Shaping a nanobody against a DUF86 helical surface

The chemical problem at this site was to cover a largely helical surface where small hydrophobic residues and tyrosines lie among arginines and aspartates. A binder had to pack against the nonpolar parts while accommodating both signs of charge. The target was a bacterial DUF86 domain-containing protein, and the binder was a 121-residue nanobody.

Target sequence: MRSEITDLALRDILHHIDLATEFVANTDLVVFKNDLRTLYAVTRCLEIISEASRRVANDVKIRHPSIGWRQIAAAGNVYRHDYEDVAAQMVWDTVHRALPALRAAVSRELADKLQSPVPPHTHRGTPPPPVDG

Starting nanobody: QVQLQESGGGLVQPGGSLRLSCAASGRTDGALAQSWFRQAPGKEREFVAVALVIGNLTFYADSVQGRFTVSRDDAKNTVYLQMNSLKPEDTAVYYCAIELAVSADEVFKYWGQGTQVTVSS

Computed backbone of the complex, before any changes:
């Protein structure tokens, strides 16, 4: 159904969305603005999500057209250029207002893998199992 | 490939309002951010406001927070800056900009020509 590369990318995205959400779960924006360590950790999560989104296959992206995949893939440039004065606010709002839709799409795709039938592997001799594609 | 044209500037008294428009022509399907900057004579260009495509989020410089509102009209390919409670220190040439992703690694920033806003008695 989907390549191993896409499956790993989707898991990376989900993991780092949940991690970013966890990092800000017990704080508010005022505290977050003054917590440089947490800001850098969440920003790194957003960068990893951005990088992983580039490895997601196009057929997955076509199924979720409301997701701005091009914007996600390039998002690192926005957080650092010309907008340094509002960077903490941008990161905070990205986690709370933008990531939930991405999480829903990624979760749906990962659930579909569990529902797909896989033919039994049969062989004569010892070939390795099939890998991507 | 993208051309931006600002309009709506002019002369206004302190406490007044203006609405700036920035119409984009050309290909904008990779837009990341649409923003406003300003430059007063003898000063460096400074950030005013930005609208992000992701999350439909807006952010403002401290000096204009609560007085200015940036918004987008995707059907008209236009971004607006509503400026209320104008002060003489808001006098500047206002520029719009768009950050456009051609690919994940190719992001370009395009600038308009500017529109003059003058706030004086």
């Amino acid at each position: 159904m989907r390549s191993e590369i896409t499956d790993l990318a989707l898991r990376d995205i989900l993991h780092h969305i949940d991690l970013a959400t966890e990092f800000v779960a017990n704080t508010d924006l005022v505290v977050f603005k003054n917590d440089l360590r947490t800001l850098y950790a969440v920003t790194r999560c957003l960068e990893i999500i951005s990088e992983a989104s580039r490895r997601v296959a196009n057929d997955v992206k076509i199924r979720h057209p409301s997701i701005g995949w091009r914007q996600i893939a390039a998002a690192g440039n926005v957080y650092r250029h010309d907008y340094e004065d509002v960077a903490a606010q941008m990161v905070w709002d990205t986690v709370h207002r933008a990531l939930p839709a991405l999480r829903a799409a990624v979760s749906r795709e990962l659930a579909d893998k569990l529902q797909s039938p896989v033919p039994p592997h049969t062989h004569r001799g010892t070939p390795p199992p099939p890998v991507d594609g | 490939q993208v051309q931006l044209q600002e309009s709506g500037g002019g002369l206004v008294q302190p406490g007044g309002s203006l609405r700036l428009s920035c119409a984009a022509s050309g290909r904008t399907d990779g837009a990341l951010a649409q923003s406003w900057f300003r430059q007063a004579p003898g000063k460096e260009r400074e950030f005013v406001a930005v609208a992000l495509v992701i999350g439909n989020l807006t952010f403002y410089a401290d000096s204009v927070q609560g007085r200015f509102t940036v918004s987008r009209d995707d059907a008209k390919n236009t971004v607006y800056l509503q400026m209320n409670s104008l002060k003489p220190e808001d006098t500047a040439v206002y520029y719009c900009a768009i950050e456009l992703a051609v690919s994940a690694d190719e992001v370009f920033k395009y600038w308009g020509q500017g529109t003059q806003v003058t706030v004086s008695s």

Residues are numbered sequentially along each chain, not by an antibody convention. Nothing here was measured: the structures were computed, and each change in binding reflects a prediction of how good that variant's interface would be. The starting design served as the initial running best.

1. N56K changed a CDR2 asparagine that only grazed the target's R97. The variant was predicted to bind about as tightly as the running best, so it was not kept. The lysine found no steady partner, and the binder's A104 lost contact with target A73. Position 56 probably lay too far toward the edge for the added charge to matter.

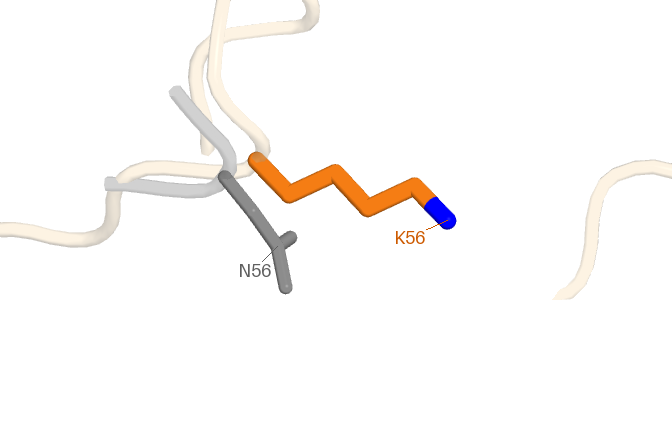
N56K, with no target residue near enough to draw; close-ups show the old side chain in gray, the new one in orange and target residues in blue. These views use one predicted model apiece and draw its polar contacts as dashes; the text goes by what most predictions agree on, which may be fewer bonds.

2. G55P replaced the neighboring glycine, which brushed target A98. In the model, this rendered the binder neither more nor less potent, and G55 stayed. The proline packed against A98, but the binder's V53 and I54 lost their contacts with target Q71 and I72, respectively. Proline restricts the backbone, so the loop may have traded one patch of packing for another.

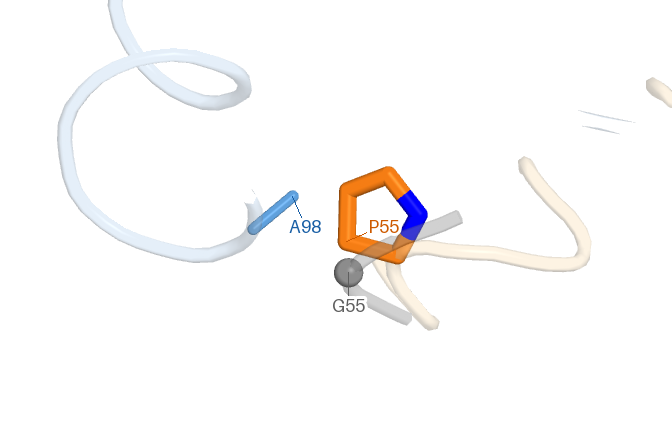
G55P beside target A98.

3. I54L altered a CDR2 isoleucine that rested on target Q71 and I72. Adding it was expected to make binding tighter, and this variant became the running best. Leucine touched the same residues, so the contacts alone did not explain the gain. It branches one carbon farther from the backbone than isoleucine, which may have allowed a more comfortable fit against the helix.

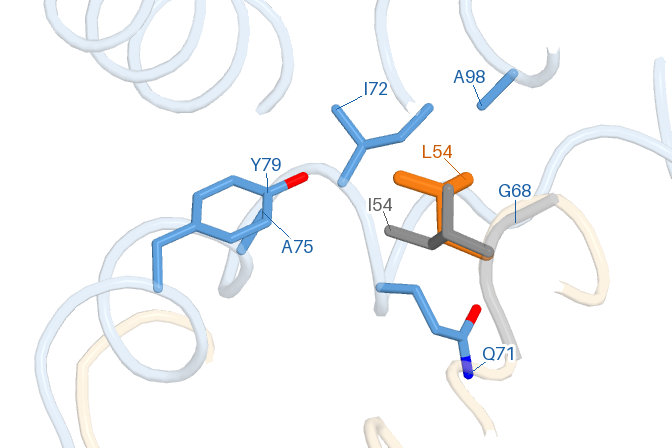
I54L with target residues including Q71, I72, A75 and A98.

4. L52M, L57D and E99V came together. In CDR2, L52 had packed on target M90 and L57 on D93 and R97, while E99 in CDR3 had leaned on Y83 and hydrogen-bonded to it. The variant was predicted to bind far less tightly and was discarded. The model could not place it on the target with confidence, leaving no new contacts to interpret. Valine could not have kept the hydrogen bond, and an aspartate might have been repelled by D93, but no single substitution could be blamed.

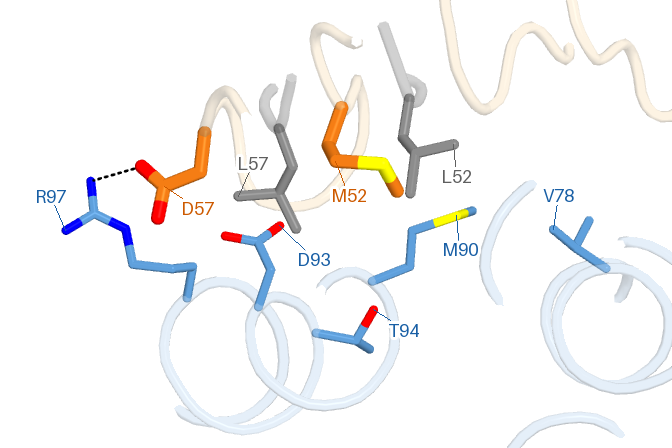
L57D and L52M with target V78, M90, D93, T94 and R97.

5. E99I changed only the glutamate that hydrogen-bonded to and packed on target Y83. It rendered the binder less potent in the prediction, so E99 stayed. Isoleucine still lay against Y83 and also touched H81, but it had no polar group to offer the tyrosine hydroxyl. The extra nonpolar contact apparently did not repay the lost hydrogen bond.

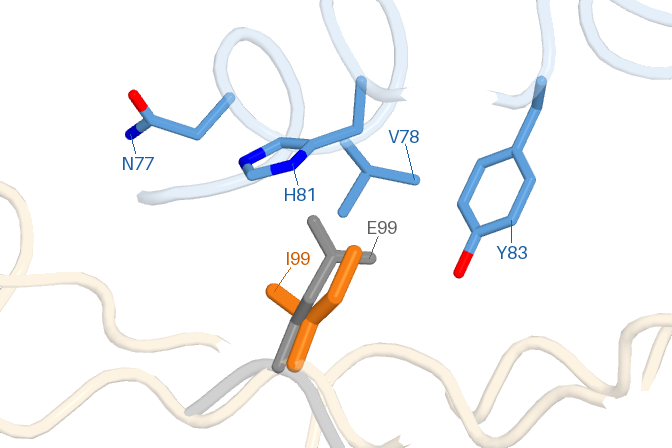
E99I with target N77, V78, H81 and Y83.

6. L57M replaced the CDR2 leucine lying across target D93 and R97. The model indicated that binding should be tighter, and the substitution joined I54L in the running best. Methionine kept those contacts and reached T94, while the binder's L54 gained packing on A98. Even charged residues have nonpolar carbons to pack against, and a longer, flexible side chain probably followed this stretch of helix more closely.

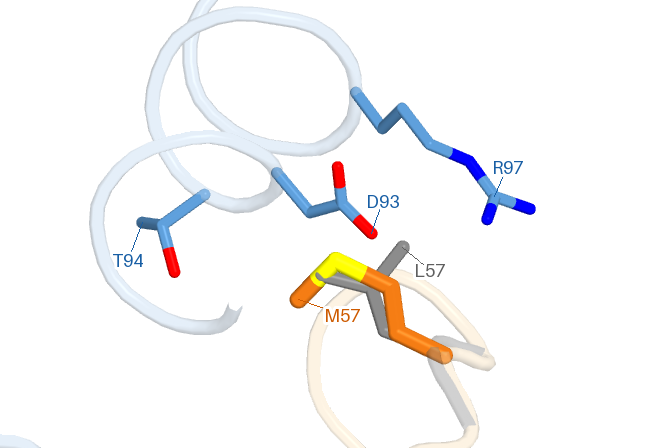
L57M against target D93, T94 and R97.

7. A104D put an acid in place of a CDR3 alanine that packed on target R54. The complex was computed to be about as tight as with the running best, and the substitution was set aside. D104 packed on R54 without forming a salt bridge, and the binder's neighboring D105 lost its own bridge to that arginine. The additional negative charge thus seemed to bring no net benefit.

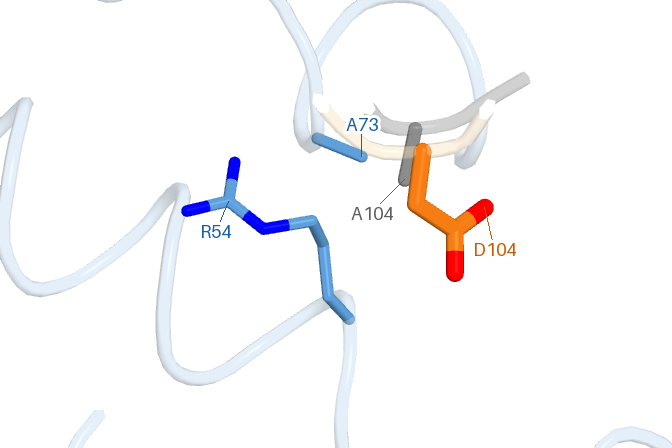
A104D near target R54 and A73.

8. V107I enlarged a CDR3 valine that touched target N77. Predicted potency was essentially unchanged, so the running best kept V107. The isoleucine extended to A74 as well, while the binder's L54 lost contact with I72. There appeared to be room for another carbon, with the local gain perhaps offset at CDR2.

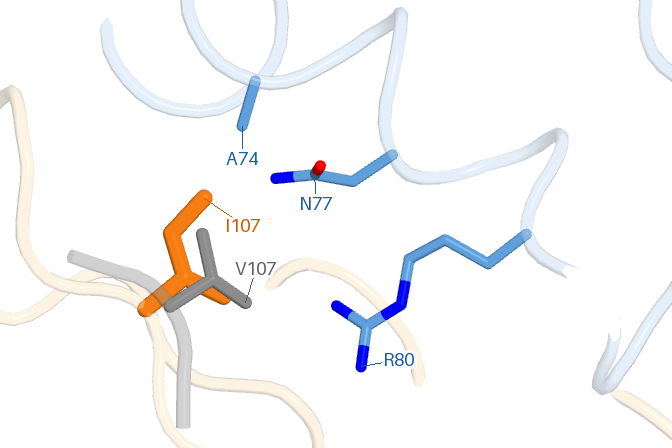
V107I with target A74, N77 and R80.

9. G30L, S35K and A101G were combined. G30 in CDR1 had skimmed target R70 and Q71, S35 had packed on and hydrogen-bonded to Y83, and A101 in CDR3 had lightly touched R70 and A74. Together they were expected to make binding far weaker, and none was kept. L30 and the binder's L32 now packed on R70, G101 only grazed it, and K35 formed a salt bridge with D82. However, position 35 lost Y83, the binder's F37 lost its packing on that ring, and E99 lost its hydrogen bond to it. The salt bridge from binder D29 to R70 also disappeared. A long lysine crowding the space around Y83 was a plausible cause, though it was not tested alone.

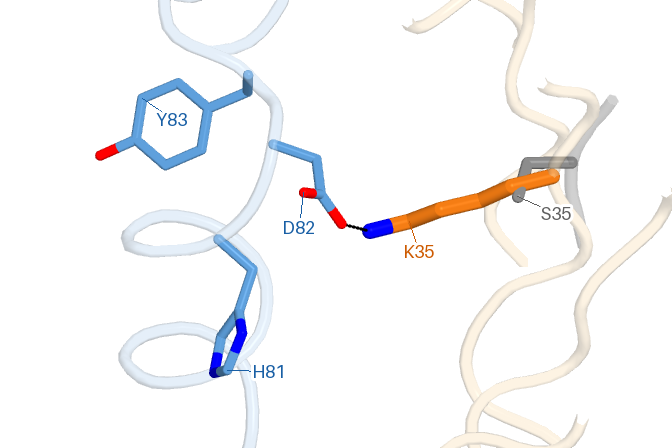
S35K with target H81, D82 and Y83.

10. A31V, L54F and E99I made up the next variant. A31 in CDR1 had formed a backbone hydrogen bond to target Q71, and L54 had packed on Q71, I72 and A98. E99 had held Y83, though close to the like charge of D82. The variant was predicted to bind far less tightly than the running best and was dropped. V31 scarcely reached Q71, F54 kept I72 and A98 but lost Q71, and I99 packed on V78 and Y83 without a hydrogen bond. E99I had already been unfavorable alone in an earlier background, and loosening the hold on Q71 may have added to the cost.

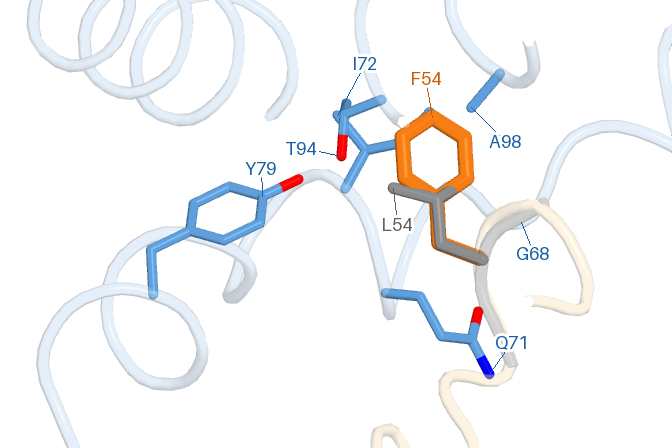
L54F with target residues including Q71, I72, Y79 and A98.

11. E99D, A104D and V107I changed CDR3 where it had met target Y83, R54 and N77, respectively. The combination rendered the binder more potent in the model, and all three entered the running best. D99 kept the hydrogen bond to Y83 but no longer packed on it, and remained near D82. D104 just brushed R54 and A73, while I107 spread over A74, N77 and V78. Elsewhere, the binder's V50 gained packing on M90, L52 on Y79 and K109 on D82, while L32 lost V78 and L54 lost I72. A shorter acid may have let the surfaces settle closer without sacrificing the hydrogen bond. A104D and V107I had each been neutral alone, but E99D was never isolated, so the gain belonged to the combination.

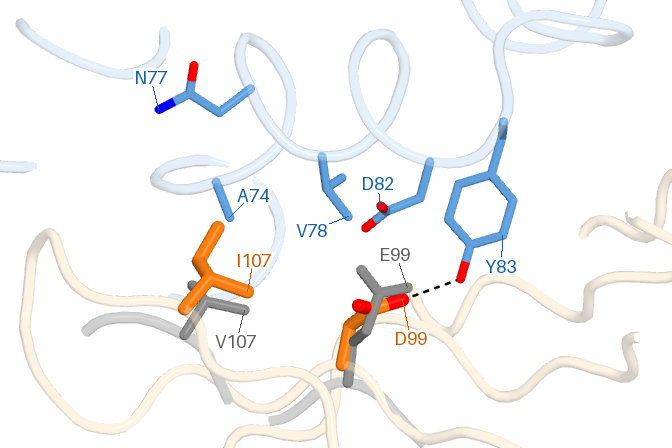
E99D and V107I with target A74, N77, V78, D82 and Y83.

12. L32P, V53S and D99L were tried next. L32 in CDR1 had packed on target Q71 and A74, V53 in CDR2 had touched Q71, and D99 had hydrogen-bonded to Y83. Binding was expected to be weaker, so the running best stood. P32 kept only A74, S53 still touched Q71, and L99 lay on V78 and H81 instead of Y83. The binder also lost the A31 backbone hydrogen bond to Q71, along with packing by L52 on Y79 and K109 on D82. The result fitted a preference for a hydrogen-bonding residue at 99, although proline could also have distorted CDR1.

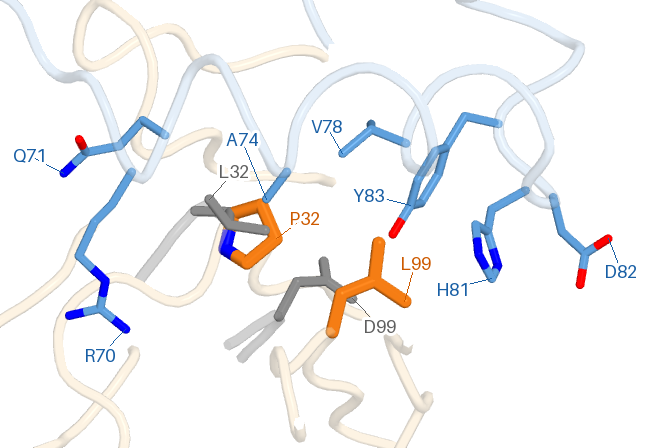
L32P and D99L with target residues including Q71, A74, V78, H81 and Y83.

13. L52G, N56I and I107L came as a set. L52 had packed on target Y79 and M90, N56 had grazed R97, and I107 had covered A74, N77 and V78. The computed complex was far weaker than with the running best, and the variant was rejected. G52 had no steady contact, I56 remained marginal, and L107 retained only N77. The binder's L54 gained T94, but V50 lost M90 and V53 lost Q71. Thinner hydrophobic packing in both CDR2 and CDR3 was the likely reason, with their shares unresolved.

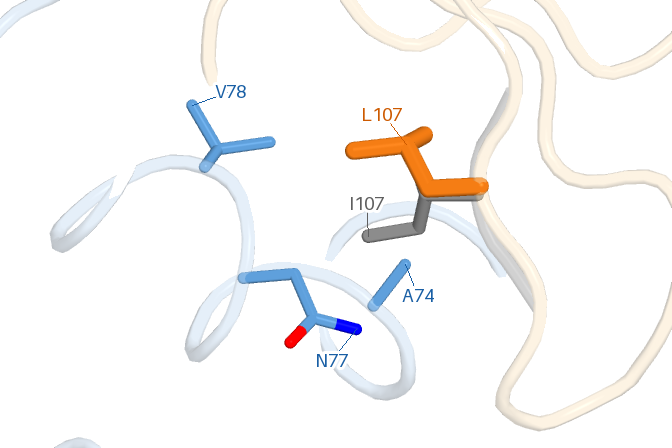
I107L with target A74, N77 and V78.

14. G30D added an acid to CDR1 where glycine had barely reached target R70. It left the binder's predicted potency about the same and was not carried forward. D30 did form a salt bridge with R70. That arginine already had the binder's D29 as a partner, and another bridge may only have repaid the cost of stripping water from the new charge.

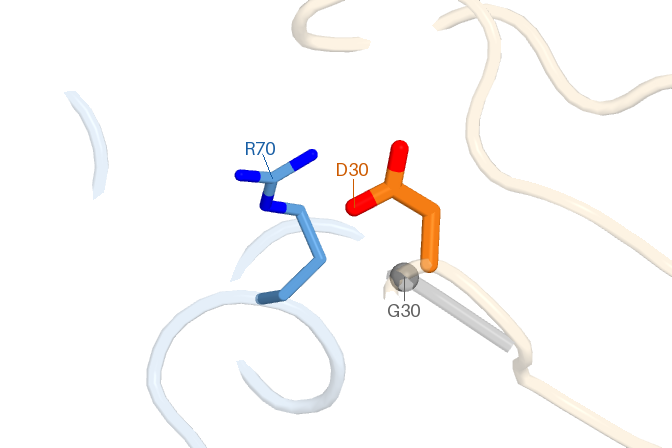
G30D beside target R70.

15. L52F enlarged the CDR2 leucine that packed on target Y79 and M90. It was expected to make binding weaker, so L52 was retained. Phenylalanine kept those contacts and added V78 and Y83, but the binder's V50 lost M90. The rigid ring was probably too bulky, touching more of the target while disturbing the fit beside it.

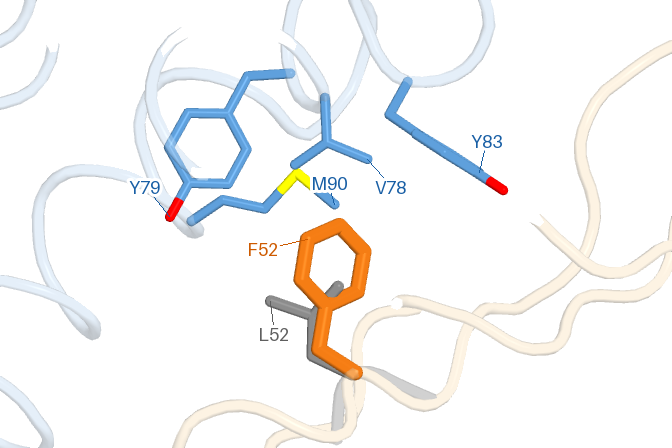
L52F among target V78, Y79, Y83 and M90.

The overall best was variant 11, carrying I54L, L57M, E99D, A104D and V107I. It was predicted to bind far better than the starting design, with a confidently modelled interface.

Final nanobody: QVQLQESGGGLVQPGGSLRLSCAASGRTDGALAQSWFRQAPGKEREFVAVALVLGNMTFYADSVQGRFTVSRDDAKNTVYLQMNSLKPEDTAVYYCAIDLAVSDDEIFKYWGQGTQVTVSS

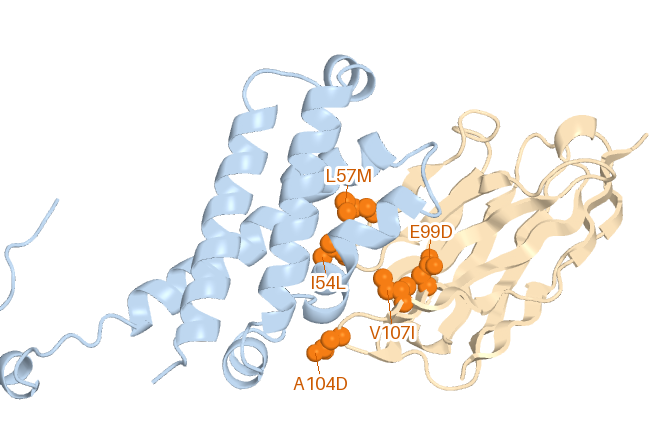
The final complex, with the target in pale blue, the binder in pale orange and side chains that differ from the start as orange spheres.

Above all, the predictions favored a well-enclosed target Y83. The binder's S35, D99 and K109 hydrogen-bonded to it, while S35, F37, F47 and V50 packed around it. An acid at 99 was tolerated despite nearby D82, perhaps because K109 formed a salt bridge with that aspartate. Every variant with a hydrophobic residue at 99 fared worse.

Along the helices, the predictions favored medium-sized nonpolar side chains: leucine at binder position 52 for target Y79 and M90, leucine at 54 for Q71 and A98, and methionine at 57 for D93 and R97. Isoleucine at 107 covered A74, N77 and V78, though it brought no gain alone. The final model also kept binder F59 against V86, Q89, M90 and D93, the A31 backbone bond to Q71 and the D29 bridge to R70, none of which was varied in isolation.

The predictions argued against an aromatic ring at 52 and, less directly, against glycine there, lysine at 35 or changes that loosened the hold on Q71. Extra charge at 30, 56 or 104 offered no predicted benefit by itself.